What is the target? It is a bacterial protein containing a DUF3870 domain, and the sequence shown may be just one domain of it.

Target sequence: MKEIKTVYFISYAKLPNNTSAGALLDYIGLGLYIDYQSGMIEDVAITLLTDEAKLYLKDLMVGFNLHERPLDELVQRIEFHYHGMSQKAIIVVLKAVYERYCHWKKENPTI

Where does the binder sit? The modelled site combines helix residues (L55, K58, D59, L60, R77, H81), strand residues (T6, M40, E42, D43) and a loop (V62, G63, F64, N65, E68, R69). It offers acidic, basic and greasy patches close together.

What is the binder? It is an antibody Fv, a heavy and a light variable domain, numbered sequentially along each chain. The starting template has no reliable modelled placement on the target, so its contacts are unknown.

Starting binder, heavy then light: VH: QVQLVQSGAEVRKPGASVKVSCKASGDFFGDAAISWVRQAPGQGLEWMGGIIPSKGTINYAQAFQGRVTITANESTSTAYMELSSLRSEDTAIYYCARSLRSQNFFAYWGAGTLVTVSS VL: DIQMTQSPSTLSASIGDRVTITCRASEGISSYLAWYQQKPGKAPKLLIYKAKWLFSGAPSRFSGSGSGTDFTLTISSLQPDDFATYYCQQYYSYPFTFGGGTKLEIK

Here is the predicted structure of the unmutated complex.
């Protein structure tokens, strides 16, 4: 019986001044809850967006497998489906989170 | 990887009740929906109801309203389904299934529990 | 309740064939549709969620399409492991409902 199998990685990116979120706060955060054995994204945390936008982005990302599929497929999913002003910032943060996860995973190969 | 371990096969007489358990491994037990789905011999799949343990949110299919009770114990990571007033038509395999957080598709499935109702 | 109608109920095909299974909802479900595979004596296994996204562990030869009321599951090149029964399921509104299933048999 396994007790804990997720890791959480979060990064932030600065928002352009001309977004509604940028007018209130300067940063957007994206966090991924990752099952490190399978590579599946179990949940996503997102700051500053409306509840509807957060749910839409979760629908795009939750269930994606970071070990089985290249990150570019998830990036393309966001590019095609999410046309908010924060799109580029979200993609930048997603790539940063992915790189940190991959580095951590490389440093922990026996898991 | 999430595993769902169900209790063993049950035999009951008509009019009795049965309680099936589903012990989940993995993270987020309280935040993910646990559903019960049955399959009569040679038939398709039928959703009976589900629970989100941390929220106490419970939904039942209308066909089972009044006969099914779904509960969960977060400390043991176990969900339960009790079906009362059993009839021979209730003979089926009863599956538990678990979603991911904030999702309602059935990502993980137990192996099923055969419940046989016979006189 | 939202009725899910699958067709065909039985499909015969050969290894290497392209196979298409359809599912129709009685009212709009947006893209909240899942596809499951079930082999005899086994629990169902999730293949596709949100109408088109391949779930972890599902082979890439499976794909899904559709939105609203009309949905398809496609197997691009049938393999021996793919002979099973397939179910669609809407998770748009309670009660969640399944299609009647499509049994995929070897020709």
């Amino acid at each position: 019986m396994k007790e804990i199998k997720t890791v959480y990685f979060i990064s932030y990116a600065k928002l352009p001044n001309n977004t509604s979120a940028g007018a209130l706060l300067d940063y957007i955060g994206l966090g991924l809850y990752i099952d490190y054995q399978s590579g599946m994204i179990e949940d996503v945390a997102i700051t500053l967006l409306t509840d509807e936008a957060k749910l839409y982005l979760k629908d795009l990302m939750v269930g994606f497998n970071l070990h089985e599929r290249p990150l570019d497929e998830l990036v393309q999913r966001i590019e095609f489906h999410y046309h908010g002003m924060s799109q580029k910032a979200i993609i930048v943060v997603l790539k940063a989170v992915y790189e940190r996860y991959c580095h951590w995973k490389k440093e922990n190969p026996t898991i | 990887q999430v595993q769902l371990v169900q209790s063993g096969a049950e035999v009951r007489k008509p009019g009795a009740s049965v309680k099936v358990s589903c012990k989940a491994s993995g993270d987020f037990f309280g935040d993910a929906a646990i559903s019960w789905v049955r399959q009569a011999p040679g038939q398709g799949l039928e959703w009976m109801g589900g629970i989100i343990p941390s929220k106490g949110t419970i939904n039942y299919a209308q066909a089972f309203q009044g006969r099914v009770t779904i509960t969960a114990n977060e400390s043991t990571s176990t969900a339960y389904m009790e079906l009362s007033s059993l009839r021979s038509e209730d003979t089926a395999i009863y599956y538990c299934a678990r979603s991911l957080r904030s999702q309602n598709f059935f990502a993980y499935w137990g192996a099923g529990t055969l419940v046989t109702v016979s006189s | 309740d939202i009725q899910m109608t699958q067709s065909p109920s039985t499909l015969s095909a050969s290894i290497g064939d392209r196979v298409t299974i359809t599912c129709r909802a009685s009212e709009g479900i947006s893209s909240y549709l899942a596809w499951y595979q079930q082999k005899p004596g086994k629990a169902p296994k999730l293949l596709i969620y949100k109408a088109k996204w391949l779930f972890s562990g599902a082979p890439s030869r499976f794909s899904g399409s559709g939105s609203g009321t009309d949905f398809t599951l496609t197997i691009s090149s049938l393999q021996p492991d793919d002979f099973a029964t397939y179910y669609c399921q809407q998770y748009y509104s309670y009660p969640f409902t399944f299609g009647g299933g499509t049994k995929l048999e070897i020709k």

How are the changes judged? Every structure and every effect here is computed, with outcomes inferred from scoring the modelled interface; nothing has been measured at the bench. Each candidate is compared with the template, the best design so far.

What happens when the template takes heavy D27->W in CDR-H1 together with light K50->N and light W53->E in CDR-L2? The modelled interaction gets weaker, and the template stays as it was. Neither version settles into a trustworthy pose, so there are no contacts to explain the drop. Two of the mutations take positive charge away from CDR-L2 or add negative charge to it, but the loss can't be pinned on any one of the three.

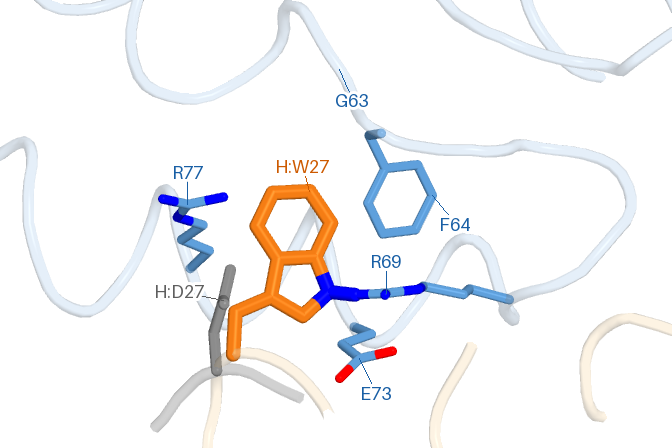
Heavy D27->W, with the old binder laid onto the new pose, near target G63, F64, R69, E73 and R77; old side chain gray, new one orange, target residues blue. Throughout, dashed lines are the polar contacts of just the one model drawn; the description keeps to bonds found in a majority of the models.

What does heavy L100->P do in CDR-H3, the loop at the heart of most antibody sites? It makes the modelled interaction weaker, so the template is kept. Proline stiffens the backbone and is smaller than leucine, which may not suit this loop. That is only a general inference, because neither version gives dependable contacts.

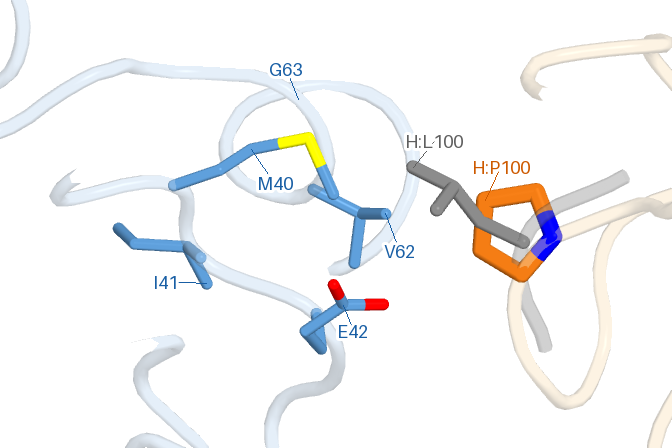
Heavy L100->P near target M40, I41, E42, V62 and G63.

Light K50 in CDR-L2 is already positively charged; what if it becomes arginine, K50->R? The modelled interaction gets much stronger, and this candidate becomes the template. A believable pose now appears, in which light R50 forms a salt bridge with target D59. Arginine's broad charged group probably suits that acidic partner, though what lysine did before can't be seen.

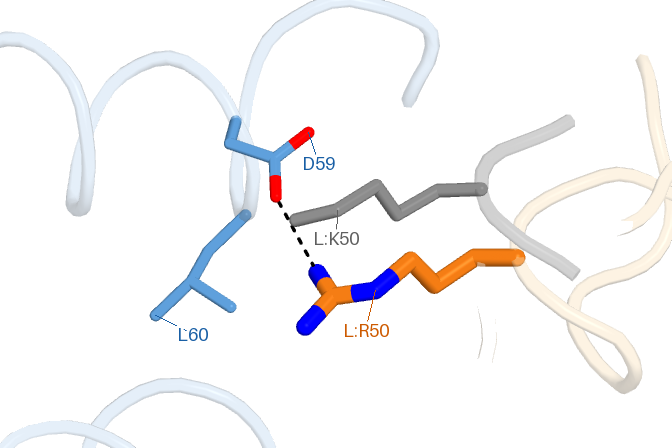
Light K50->R near target D59 and L60.

How much does one hydroxyl matter at light Y32 in CDR-L1, when the mutation is Y32->F? The modelled interaction becomes far weaker, and the template does not change. Light Y32 hydrogen-bonds to target D59 and rests against it; F32 makes only slight contact there. Phenylalanine keeps the ring but lacks the polar hydroxyl, so the lost hydrogen bond is the likely reason.

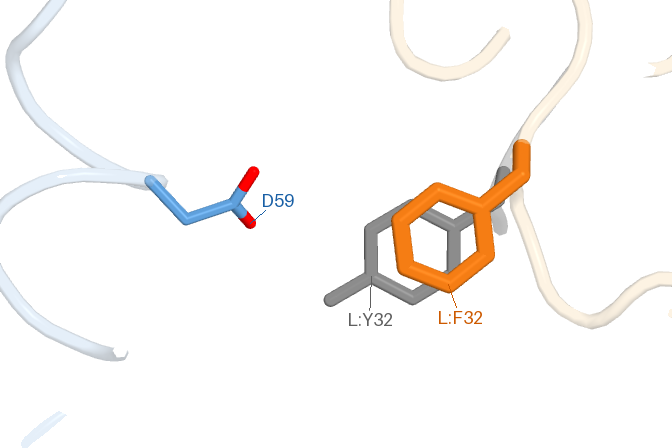
Light Y32->F near target D59.

What comes of a triple change on the heavy chain, D27->S + F28->Y in CDR-H1 and S102->H in CDR-H3? The modelled interaction gets stronger, and all three mutations carry forward into the template. Heavy F28 gives up its packing against target T6, while S27 and Y28 only graze target E42. Heavy H102 keeps the contact with target K58 that S102 had and adds a hydrogen bond to target D43. That new polar contact may help, but the candidate doesn't separate the three contributions.

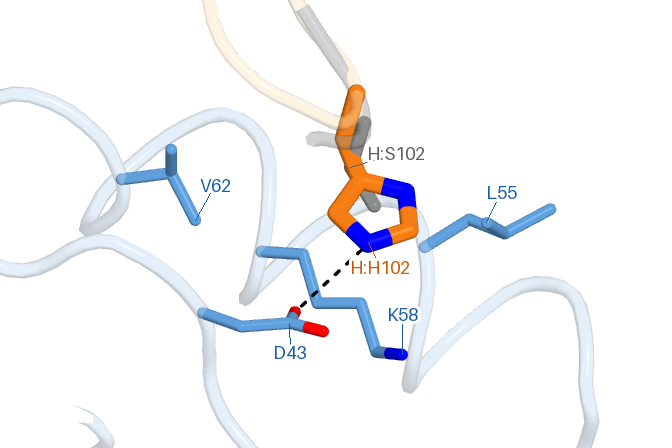
Heavy S102->H near target D43, L55, K58 and V62.

Can the template take heavy Y28->H in CDR-H1, heavy Y108->L in CDR-H3 and light S56->A in CDR-L2 at once? The modelled interaction gets far weaker, so none of them is kept. In the template, light S56 hydrogen-bonds to target N65 and packs against it, whereas heavy Y28 and Y108 lightly touch target E42 and M40. Alanine can't make that side-chain hydrogen bond, which is a plausible part of the loss. The variant has no dependable pose, so the blame remains shared.

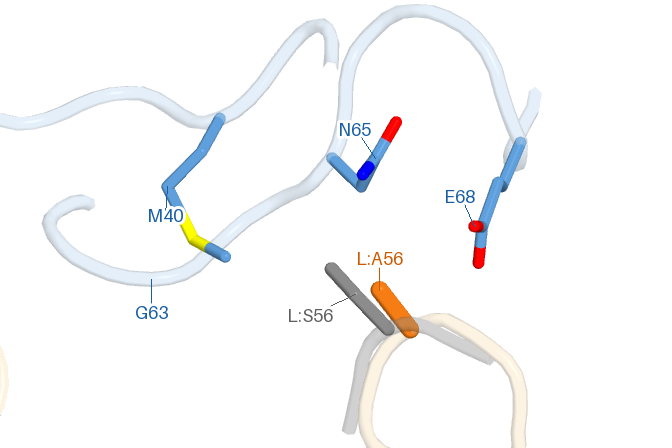
Light S56->A, the variant laid onto the earlier design's pose, near target M40, G63, N65 and E68.

Light Y49 belongs to the framework, not a CDR; does Y49->M matter? Yes: the modelled interaction drops sharply, and the template stands. Tyrosine lightly touches target V62, G63, F64 and R77, while methionine packs on G63. Elsewhere, heavy Q103 loses its hydrogen bonds to the backbone of target D59 and V62, and light Y32 loses its own to D59. The flexible, nonpolar methionine seems a poor stand-in for the tyrosine, even with its closer local packing.

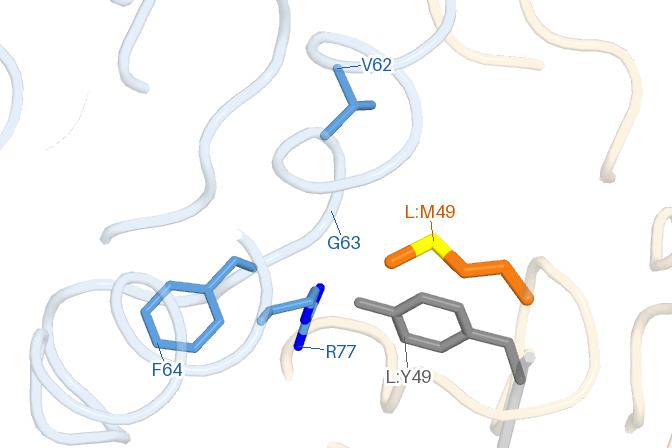
Light Y49->M near target V62, G63, F64 and R77.

Is the hydroxyl at heavy position 28 needed, or will Y28->F in CDR-H1 do as well? The modelled interaction is essentially unchanged, and the template keeps its tyrosine. Heavy F28 packs more fully on target E42 than Y28 does, and light Y49 gains packing on target G63. Neither contact brings a visible benefit, perhaps because a nonpolar ring gains little beside an acidic residue.

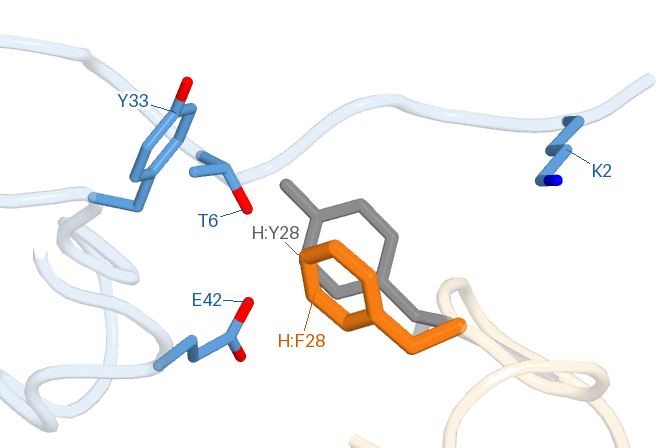
Heavy Y28->F near target K2, T6, Y33 and E42.

What if heavy S27->N in CDR-H1, heavy R101->A in CDR-H3 and light S56->D in CDR-L2 arrive together? The modelled interaction becomes much weaker, and the template holds. Heavy R101 had packed on target D43 and formed a salt bridge with it; alanine has no charge to do that. Light S56 had bonded to target N65, and heavy S27 had only brushed E42. Losing the salt bridge is a reasonable suspect, but the variant's pose is unreliable and the mutations were not tested apart.

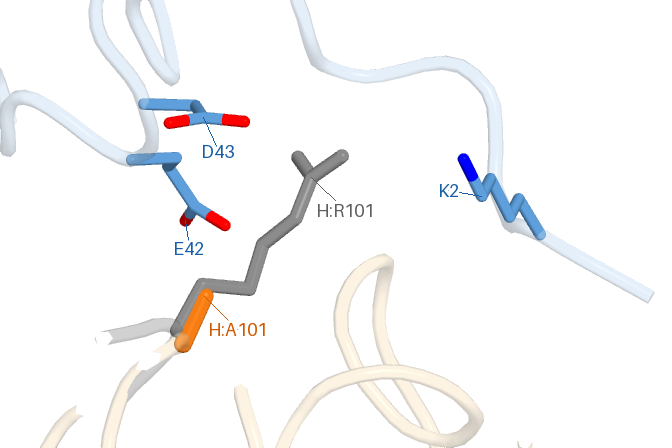
Heavy R101->A, the variant laid onto the earlier design's pose, near target K2, E42 and D43.

Does more aromatic bulk on the heavy chain, Y28->W + H102->W, pay off alongside light W53->Q? No, the modelled interaction weakens greatly and the template is retained. Heavy H102 had held a hydrogen bond to target D43 and packed on K58, and light W53 had packed on target L60 and R77. Tryptophan may be too large at 102, and glutamine lacks the broad ring at 53. With no clear pose, the share of each remains unknown.

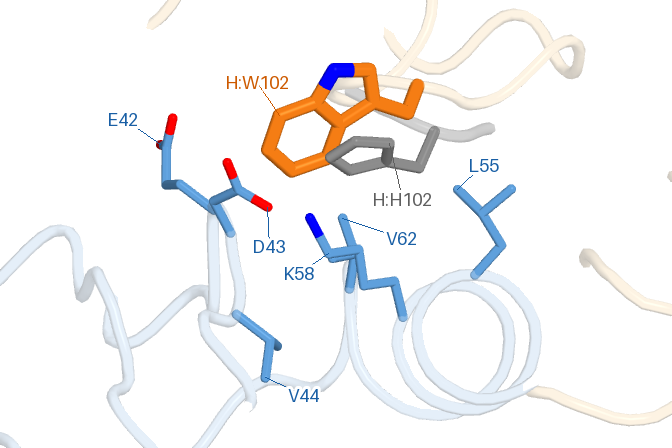
Heavy H102->W, the variant laid onto the earlier design's pose, near target E42, D43, V44, L55, K58 and V62.

Heavy G26 in CDR-H1 has no lasting contact with the target; does a long, charged side chain, G26->R, find one? It does, but the modelled interaction stays about level, so the template keeps glycine. Heavy R26 packs on target I4. A charged side chain against a greasy one is not an obviously favorable match, which may be why the extra contact adds nothing noticeable.

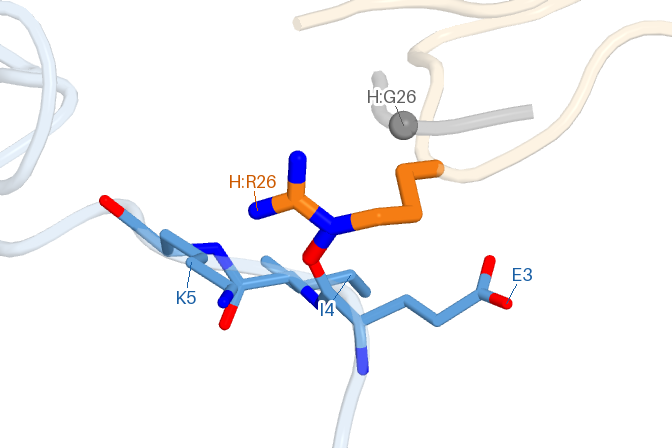
Heavy G26->R near target E3, I4 and K5.

How does the template respond to heavy H102->R in CDR-H3 with light W53->V + S56->H in CDR-L2? The modelled interaction gets far weaker, and all three mutations are dropped. They replace the residues that touch target D43 and K58 (heavy H102), L60 and R77 (light W53), and N65 (light S56). One possible factor is that arginine at 102 puts positive charge near the like-charged K58. No pose is clear enough to divide the loss.

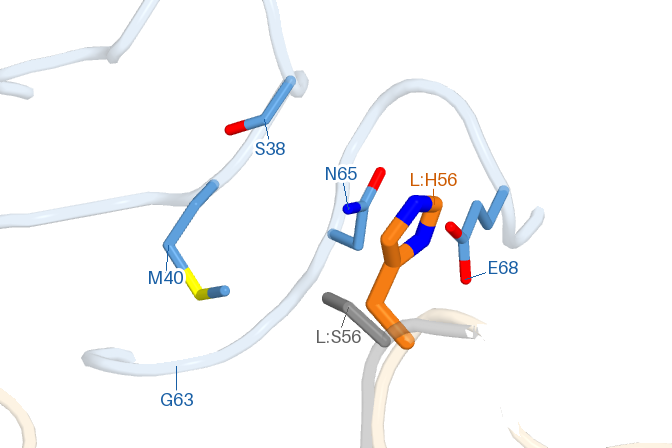
Light S56->H, the variant laid onto the earlier design's pose, near target S38, M40, G63, N65 and E68.

What about three heavy-chain mutations, Y28->L in CDR-H1 with H102->F + Q103->R in CDR-H3? The modelled interaction falls off steeply, and the template is unchanged. The side chain of heavy Q103 had hydrogen-bonded to the backbone of target D59 and V62, and H102 to target D43. Phenylalanine can't make a side-chain hydrogen bond, so that contact at least should go. The new pose is uncertain, and the effects can't be told apart.

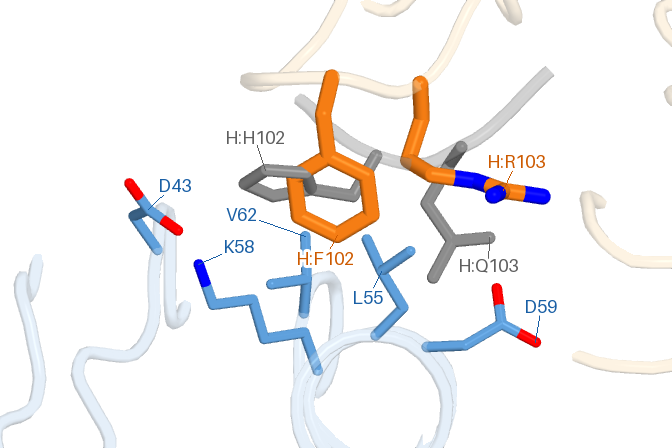
Heavy Q103->R and H102->F near target D43, L55, K58, D59 and V62.

Light L54 in CDR-L2 makes only slight contact with target R69; what does L54->Y change? The modelled interaction gets stronger, and Y54 joins the template. The tyrosine now packs properly on R69. An aromatic ring is larger than leucine and can sit well against a positively charged side chain, which probably explains the gain.

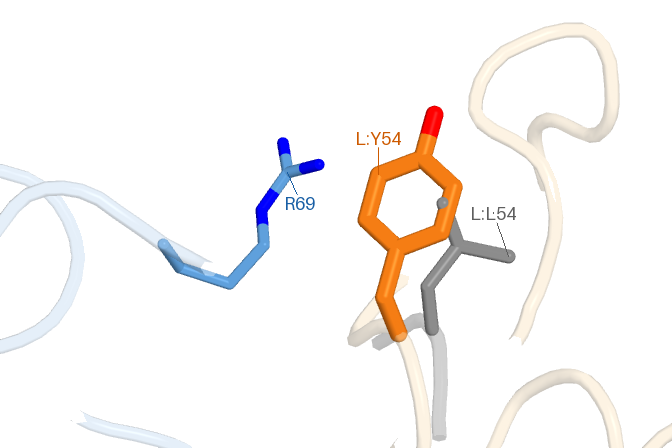
Light L54->Y near target R69.

Can the template absorb heavy L100->I + Y108->K in CDR-H3 together with light R50->E in CDR-L2? The modelled interaction gets far weaker, and the template stays put. Heavy L100 had packed on target M40 and V62, Y108 had lightly touched M40, and light R50 had formed the salt bridge with target D59. Glutamate would set negative charge against negative charge there, a likely contributor. Still, the pose is unclear and the three mutations came as a set.

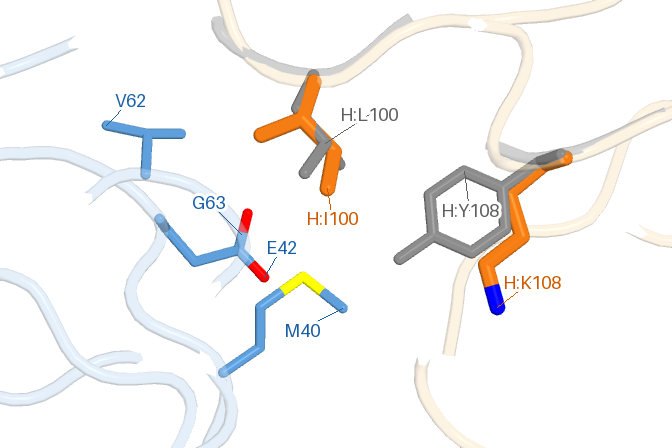
Heavy L100->I and Y108->K, the variant laid onto the earlier design's pose, near target M40, E42, V62 and G63.

What if the side chain at light position 49 is removed altogether, Y49->G? The modelled interaction weakens severely, and the template keeps its tyrosine. In the current template, Y49 hydrogen-bonds to target R77; glycine has no side chain to do so, and the whole pose shifts. Light W53, Y54 and F55 pick up packing on target D59, F64 and G63 respectively. Meanwhile heavy L100 loses its packing on M40, H102 its hydrogen bond to D43, and Q103 its bond to the backbone of D59. The new contacts evidently don't make up for the old ones.

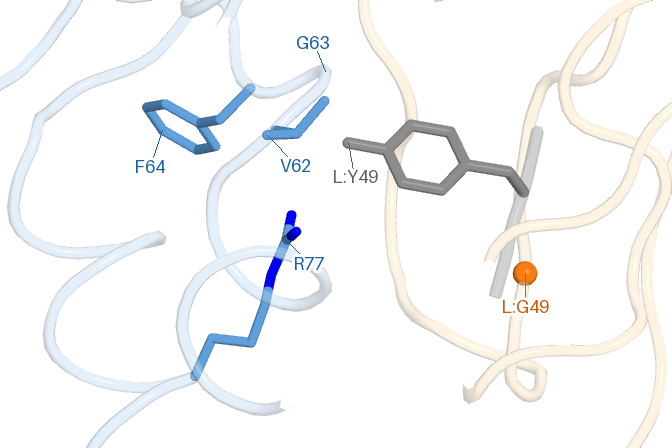
Light Y49->G near target V62, G63, F64 and R77.

And light Y32 once more, this time as Y32->E in CDR-L1? The modelled interaction again gets far weaker, and the template is kept. Tyrosine's hydrogen bond to target D59 and its packing there are replaced by an acidic side chain with no dependable pose. Like charges facing each other are the probable cause.

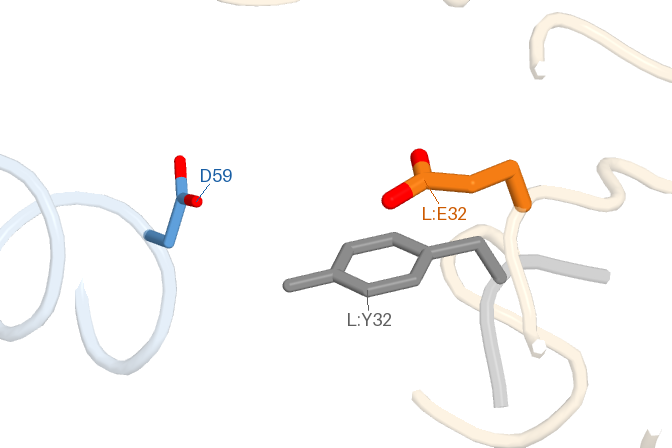
Light Y32->E near target D59.

Which design ends up best? It is the template carrying heavy D27->S, F28->Y and S102->H with light K50->R and L54->Y. Its modelled interaction is much stronger than the starting binder's, and its predicted pose is a confident one.

Final binder, heavy then light: VH: QVQLVQSGAEVRKPGASVKVSCKASGSYFGDAAISWVRQAPGQGLEWMGGIIPSKGTINYAQAFQGRVTITANESTSTAYMELSSLRSEDTAIYYCARSLRHQNFFAYWGAGTLVTVSS VL: DIQMTQSPSTLSASIGDRVTITCRASEGISSYLAWYQQKPGKAPKLLIYRAKWYFSGAPSRFSGSGSGTDFTLTISSLQPDDFATYYCQQYYSYPFTFGGGTKLEIK

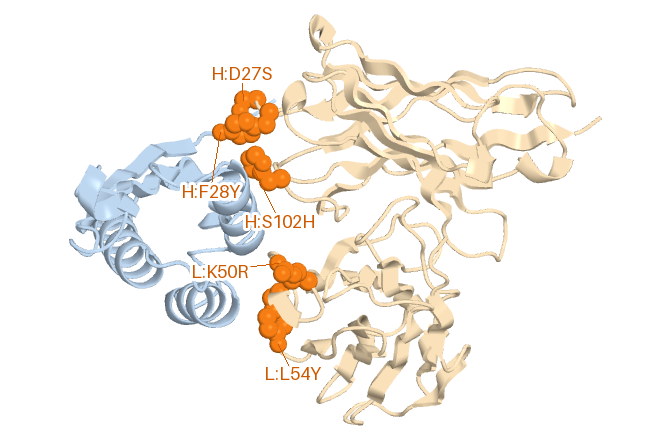
The whole final complex, target pale blue and binder pale orange, with the side chains that differ from the start as orange spheres.

So what does this target want from a binder? The predictions favor meeting its acidic residues with positive charge and hydrogen bonds. At target D59, light R50 supplies the charge and light Y32 the hydroxyl; both phenylalanine and glutamate fail at 32 when tried alone. At target D43, heavy R101 offers a salt bridge and heavy H102 a hydrogen bond. Tryptophan, arginine and phenylalanine at 102 appear only in losing combinations, as does alanine at 101, so those warnings are softer.

Where do aromatic side chains belong? Mostly on the light chain: Y49 beside target R77, Y54 against R69, and W53 across L60 and R77. Position 49 is clearly sensitive, since methionine and glycine each fail alone. Replacements for W53 were tested only alongside other mutations.

What else holds the interface together? Heavy L100 packs on target M40 and V62, and proline there is disfavored on its own. The side chain of heavy Q103 bonds to the backbone of D59 and V62, light F55 packs on M40, light S56 bonds to N65, and the backbone of light G57 bonds to E68. Keeping the small, polar serine at 56 looks prudent, though alanine, aspartate and histidine were never tried there alone.

What is best avoided? Negative charge facing D59, and the loss of polar groups that already have a partner. Extra contact at the edge deserves little faith: heavy R26 and F28 both touch more of the target, yet neither is predicted to improve binding.